Reshaping a minibinder against a RelB/DinJ antitoxin

The surface covered by this binder is a stretch of helices and loops, part hydrophobic and part charged, on a type II toxin-antitoxin system RelB/DinJ family antitoxin from Treponema. The 89-residue helical minibinder meets it mainly with its second helix. All structures and outcomes here are computed, and no affinity has been measured.

Target sequence: MANSLVQVRVDDKLKDEVTAIYDQLGLDLSTAVRIFFKRSVAEKGIPFAMKIDYNNKKDIIRKRDSVKHS

Starting binder: SEEEKRRKIAKKLLKEAKELKAEVEAKIAASGSSKKKAKLIKIYIRLQIIIMVLKYLLTDNDLSDARDDRIIRKIRRVIKKLKKKVKAL

The predicted pose of the binder on its target:
């Protein structure tokens, strides 16, 4: 029965943009935040695959080699 | 059961989203156009959010709520739309 309130102050424009993103997925903002928290705990970190572009010559050869999906 | 149906759909969508994300990564790496790359990066970020929500539905949720149907249906539509955008880029 113990609940805590988390409040964050955000720019109006940021709030509008993120609300629209989650509306497209059928989520209100509070549900989206709870999902982010739950996934962060499950992953023990940021629940996004943060890809840093560090490979600049693999694109053409890799694409041809991985054309076949098995 | 309805929960089992929802789980199967969510698993399929997760696989599709991960595959599309990999395709977008490859196109970002191959792109010489900064305008095309910017559009692909926006799609990539969108796919990461979709994957996060799908993992939530499959792991941290029991898929018994009618709201889950709505979320799954909307995710399916967004993935279909993103597939078209990636194909055009």
């Amino acid at each position: 029965m113990a609940n805590s309130l988390v409040q964050v102050r955000v720019d109006d424009k940021l709030k509008d943009e993120v609300t629209a993103i989650y509306d497209q997925l059928g989520l209100d903002l509070s549900t989206a935040v709870r999902i982010f928290f739950k996934r962060s705990v499950a992953e023990k970190g940021i629940p996004f695959a943060m890809k840093i572009d560090y490979n600049n010559k693999k694109d053409i050869i890799r694409k041809r080699d991985s054309v076949k999906h098995s | 059961s309805e929960e089992e149906k929802r789980r199967k759909i969510a698993k399929k969508l997760l696989k599709e989203a991960k595959e599309l994300k990999a395709e977008v990564e490859a196109k970002i790496a191959a792109s010489g156009s900064s305008k095309k790359k910017a559009k692909l990066i926006k799609i990539y970020i969108r796919l990461q959010i979709i994957i996060m929500v799908l993992k939530y539905l499959l792991t941290d949720n029991d898929l018994s709520d009618a709201r889950d149907d709505r979320i799954i249906r909307k995710i399916r539509r967004v993935i279909k739309k993103l597939k078209k955008k990636v194909k055009a880029l």

At each step, a script makes one or more mutations in the parent, the best binder so far, and the variant is compared with that parent.

Step 1. What does R46F+R67K do, in the binder's second and third helices?

Result: Predicted affinity is higher, and both mutations are carried forward. Arg46 packs against target Ile21 and hydrogen-bonds to target Gln24, whereas Phe46 rests on Gln24 and Leu25. Position 67 loses a faint contact with target Thr31, and binder Val78 now reaches Gln24. An aromatic ring plausibly suits the leucine, though the two mutations share the credit.

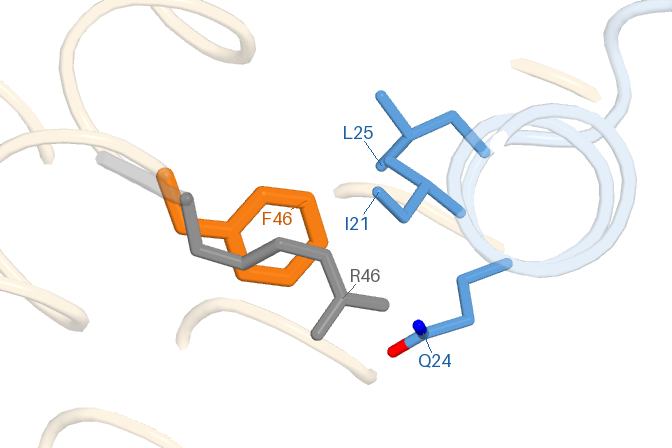
R46F beside target Ile21, Gln24 and Leu25, with the old side chain gray, the new one orange and target residues blue. The close-ups each come from a single predicted structure, whose polar contacts are dashed; the discussion ignores those that don't recur across predictions.

Step 2. How does M52E+D60W fare, in helix 2 and the following loop?

Result: The variant is expected to be a far weaker binder, and no reliable complex emerges. In the parent, Met52 nestles among target Ile35, Phe36, Arg39, Pro47 and Phe48, while Asp60 forms a salt bridge with Arg39. Burying a charge in that largely hydrophobic pocket is probably costly, but the bulky tryptophan may contribute too.

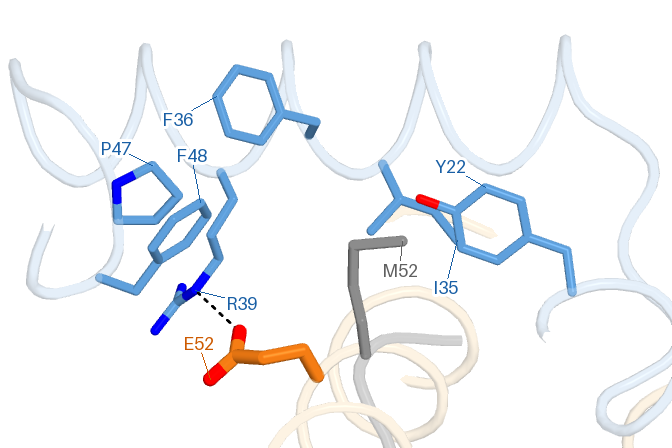
M52E among target Tyr22, Ile35, Phe36, Arg39, Pro47 and Phe48.

Step 3. What comes of K74R+V78K in helix 3?

Result: This pair is predicted to bind more weakly. Arg74 keeps the lysine's hydrogen bond to the backbone of target Asp23 and its packing on Gln24 and Leu25, but misses Gly26. Lys78 replaces valine's packing against target Gln24 with a hydrogen bond, which may not repay the lost close fit.

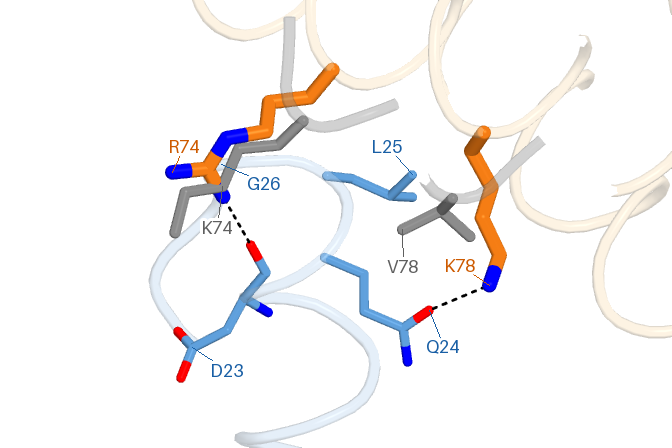
K74R+V78K next to target Asp23, Gln24, Leu25 and Gly26.

Step 4. What happens with I49M+K74H, in helices 2 and 3?

Result: Predicted affinity is much lower. Ile49 touches target Tyr22 and Phe48; Met49 keeps Tyr22 but trades Phe48 for Ile21 and Leu25. His74 still packs but loses the hydrogen bond to target Asp23. Binder Gln48, Met52 and Lys55 also lose contacts, with target Ala49, Phe36 and Glu43 respectively, suggesting that helix 2 sits less snugly.

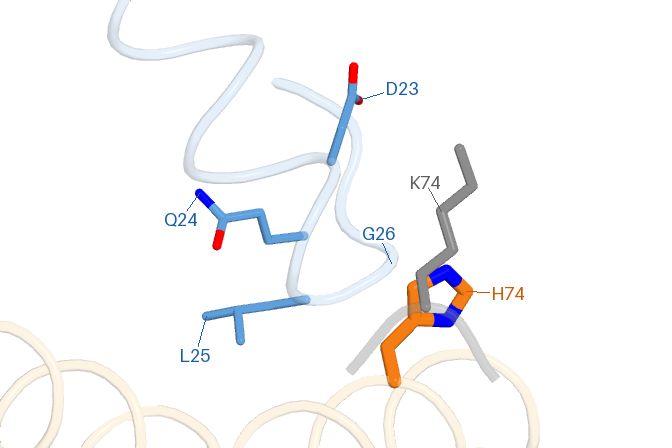
K74H alongside target Asp23, Gln24, Leu25 and Gly26.

Step 5. What is the effect of K8R in helix 1?

Result: Predicted affinity is essentially unchanged, so the parent stays. Neither side chain holds a contact with the target, and the positive charge is preserved.

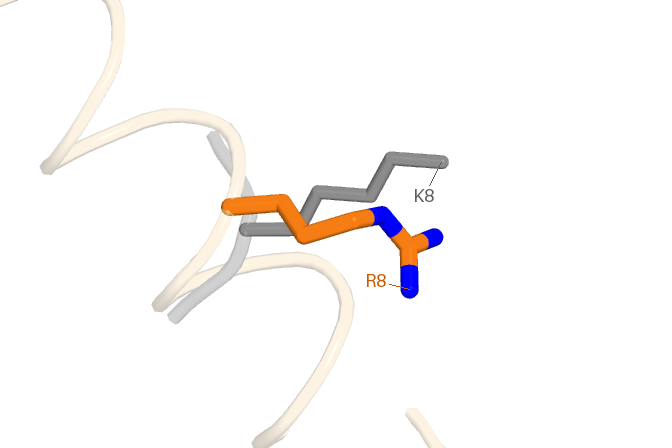
K8R, with no target residue near enough to draw.

Step 6. How about D60N+I71V, in the loop and helix 3?

Result: The design is predicted to bind more tightly and becomes the parent. Asn60 gives up the salt bridge to target Arg39 and only brushes Lys38, while Val71 packs on target Leu27 as isoleucine does. Binder Asp62 gains a salt bridge to Lys38, and binder Ile41 and Tyr44 let go of target Ile52. With such mixed exchanges, the contacts offer no clear cause.

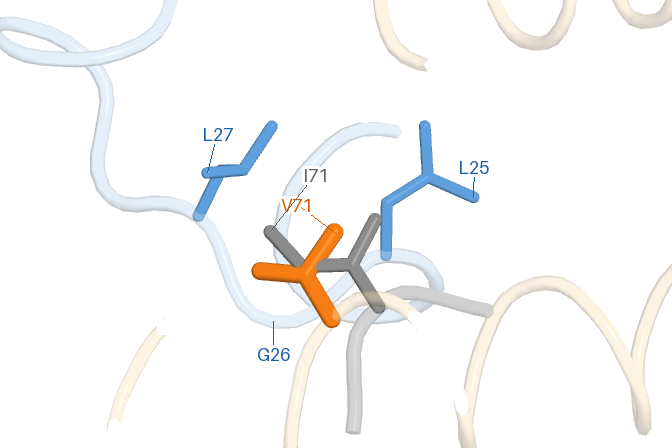
I71V near target Leu25, Gly26 and Leu27.

Step 7. What does I45D do in helix 2?

Result: It is expected to be a stronger binder, and Asp45 is kept. Neither residue makes a lasting target contact. The binder shifts its position, and its Asp62 loses the salt bridge to target Lys38. A negative charge might suit the nearby target Arg62, but the contacts do not explain the gain.

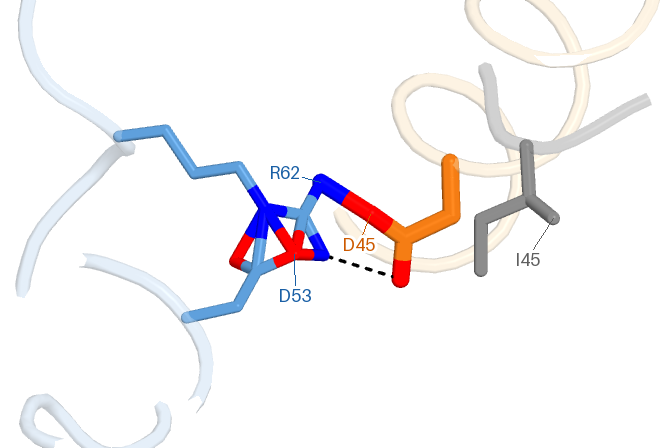
I45D with target Asp53 and Arg62.

Step 8. Where does E16Q+E19A, in helix 1, leave the design?

Result: The variant is predicted to bind about as well as the parent and is set aside. Two negative charges disappear, but neither position engages the target before or after.

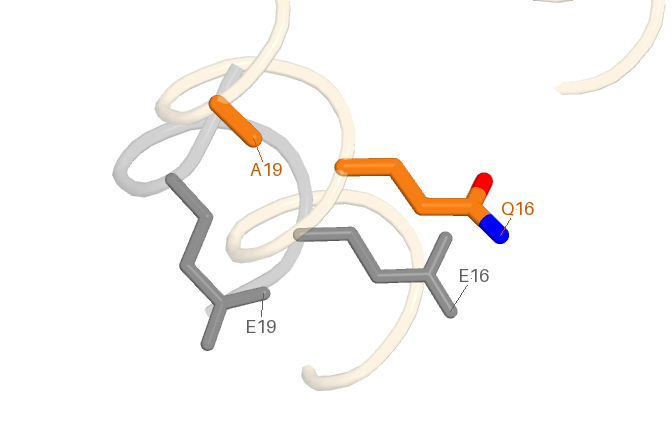
E16Q+E19A, with no target residue close enough to show.

Step 9. How does I41L+Y56S fare in helix 2?

Result: Predicted affinity is far lower. Tyr56 lies across target Ile35, Lys38 and Arg39, and the small serine no longer reaches Lys38. Position 41 stays out of contact. Losing a ring that can cover the long hydrocarbon stems of lysine and arginine is the likelier cause, though it is not isolated here.

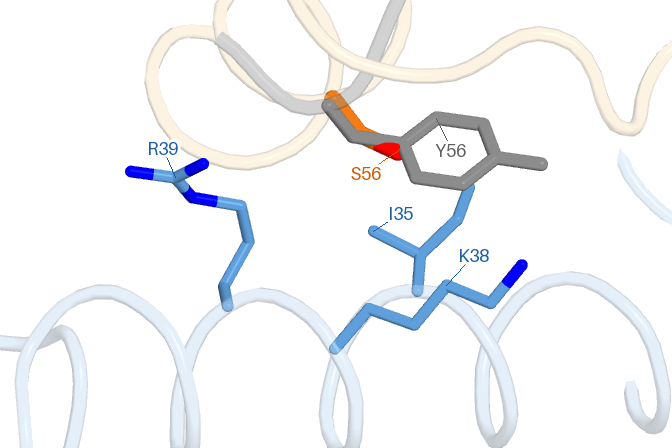
Y56S facing target Ile35, Lys38 and Arg39.

Step 10. What follows from K37L+Q48D, also in helix 2?

Result: This variant is predicted to bind much more weakly. Gln48 packs on target Phe48 and hydrogen-bonds to the backbone of target Ala49, whereas Asp48 merely grazes Ala49. The binder moves, and its Ile49 loses Phe48 too. Position 37 has no stable contact either way. Aspartate is shorter and lacks an amide hydrogen to donate, so it may be unable to hold this loop.

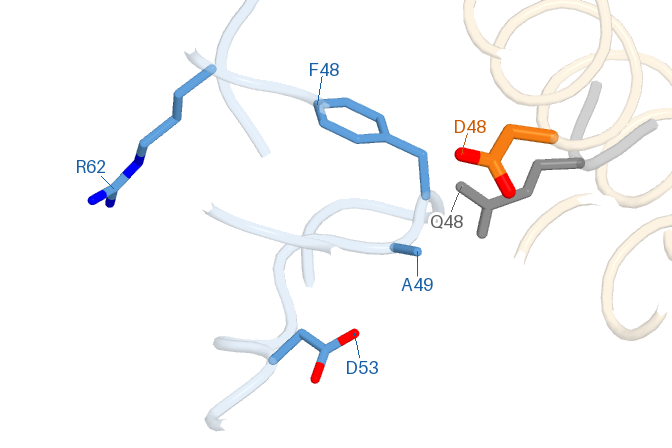
Q48D with target Phe48, Ala49, Asp53 and Arg62.

Step 11. What does I41V+Y44R do along the same helix?

Result: A weaker binder is expected. Neither position holds a target contact in the parent or the variant, yet the binder shifts and its Ile49 comes away from target Phe48. The effect appears indirect.

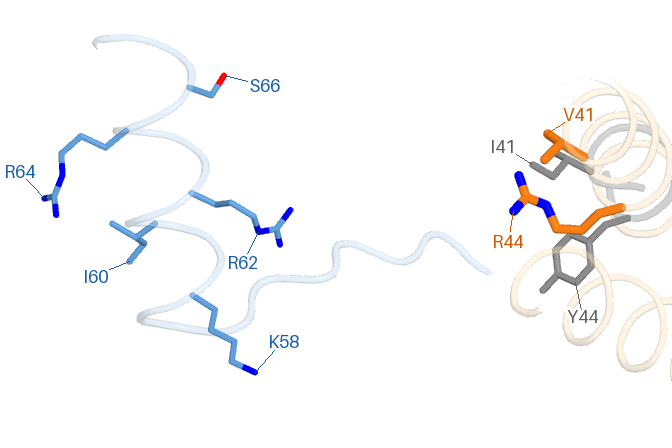
I41V+Y44R with target Lys58, Ile60, Arg62, Arg64 and Ser66.

Step 12. How does K37Y+V53M turn out, again in helix 2?

Result: Predicted affinity is much lower, with no dependable binding arrangement. In the parent, Val53 sits against target Leu27 and Lys37 makes no regular contact. Methionine may be too long for the valine's space, although the tyrosine cannot be ruled out.

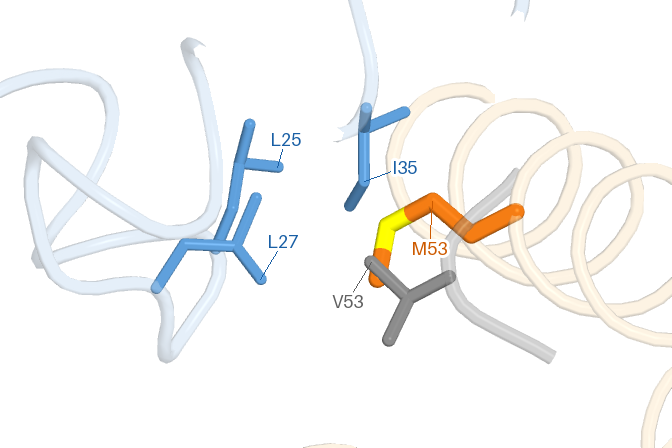
V53M near target Leu25, Leu27 and Ile35.

Step 13. What about M52L alone?

Result: It is predicted to bind far more weakly. Leu52 retains target Ile35, Arg39, Pro47 and Phe48 but loses Phe36. This single mutation suggests that being hydrophobic is not enough: the pocket seems to need methionine's long, flexible, uncharged chain.

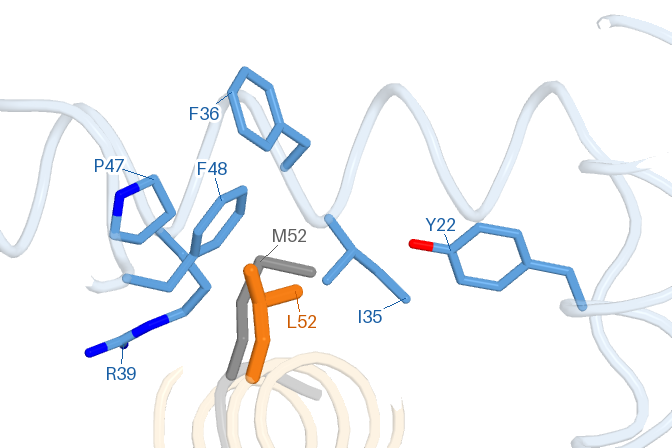
M52L among target Tyr22, Ile35, Phe36, Arg39, Pro47 and Phe48.

Step 14. What is the effect of K35R in helix 2?

Result: Predicted affinity stays about level, and the parent is retained. One positive side chain replaces another, and neither engages the target.

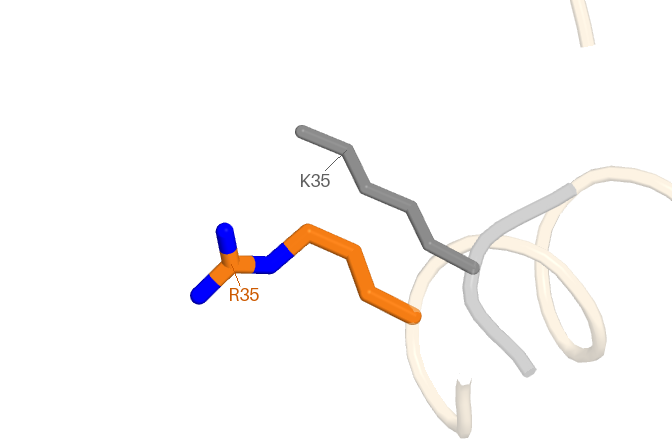
K35R, with no target residue within drawing range.

Step 15. What happens with Y56T+K74Y, in helices 2 and 3?

Result: The design is expected to be a much weaker binder, and its placement on the target is uncertain. The parent's Tyr56 covers target Ile35, Lys38 and Arg39, and its Lys74 lies along target Gln24, Leu25 and Gly26. A small residue replaces a ring and a ring replaces a flexible chain, so either could spoil the fit.

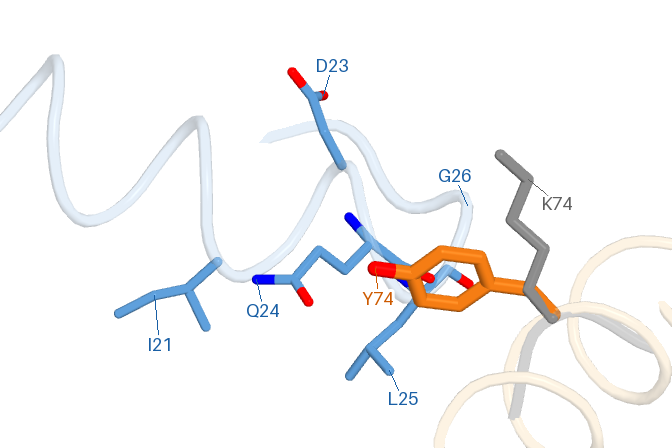
K74Y, overlaid on the parent's pose, with target Ile21, Asp23, Gln24, Leu25 and Gly26.

Step 16. How does D45I+F46L fare in helix 2?

Result: Predicted affinity is lower. Phe46 by now packs on target Ile21, Gln24 and Leu25, while Leu46 only skims the first two. Position 45 remains out of contact, and the binder shifts. The smaller leucine probably covers this patch less well, but the variant also undoes the mutation kept in step 7.

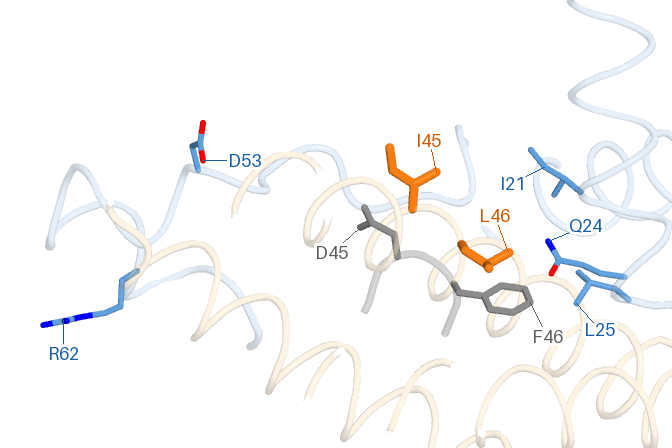
D45I+F46L with target Ile21, Gln24, Leu25, Asp53 and Arg62.

Step 17. What does A29G+Y56F do, in helices 1 and 2?

Result: The variant is predicted to bind much more weakly. Phe56 keeps target Ile35 and Lys38 but loses Arg39, hinting that tyrosine's hydroxyl matters along with its ring. Position 29 is out of contact throughout, though glycine could loosen its helix.

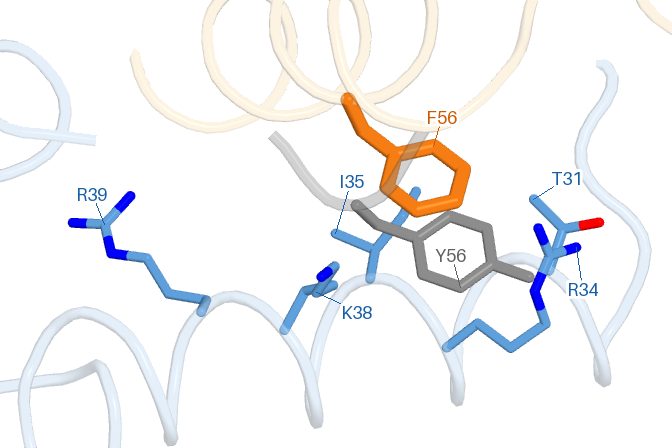
Y56F with target Thr31, Arg34, Ile35, Lys38 and Arg39.

The best design overall comes from step 7 and carries I45D+R46F+D60N+R67K+I71V. Its modelled interface is confident, and it is predicted to bind far more tightly than the starting design.

Final binder: SEEEKRRKIAKKLLKEAKELKAEVEAKIAASGSSKKKAKLIKIYDFLQIIIMVLKYLLTNNDLSDAKDDRVIRKIRRVIKKLKKKVKAL

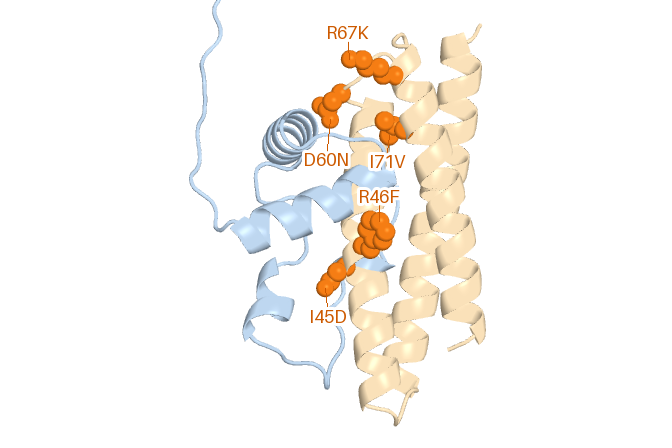
The final complex, with the target pale blue, the binder pale orange and side chains that differ from the start as orange spheres.

What does this target want? The predictions favor, most clearly, methionine at binder position 52, in the pocket lined by target Ile35, Phe36, Pro47 and Phe48. Around it they favor branched hydrophobic side chains, with Ile49 against target Tyr22 and Phe48 and with Val53 and Val71 against target Leu27. Aromatic residues cover two further patches: Phe46 on target Ile21, Gln24 and Leu25, and Tyr56 across target Ile35, Lys38 and Arg39.

At the edges, the final model uses polar side chains. Binder Gln48 hydrogen-bonds to the target's Ala49 backbone, Lys55 pairs with target Glu43, Thr59 and Asn60 hydrogen-bond to target Arg39, and Lys74 lies along target Gln24 to Gly26. Aspartate is preferred to isoleucine at binder position 45, despite lacking a steady contact.

The predictions argue against replacing Met52, even with leucine. They also disfavor shrinking Phe46, Gln48 or Tyr56, lengthening Ile49 or Val53, and swapping Lys74, although that evidence comes from paired mutations. The mild changes tried away from the interface, at binder positions 8, 16, 19 and 35, make little predicted difference.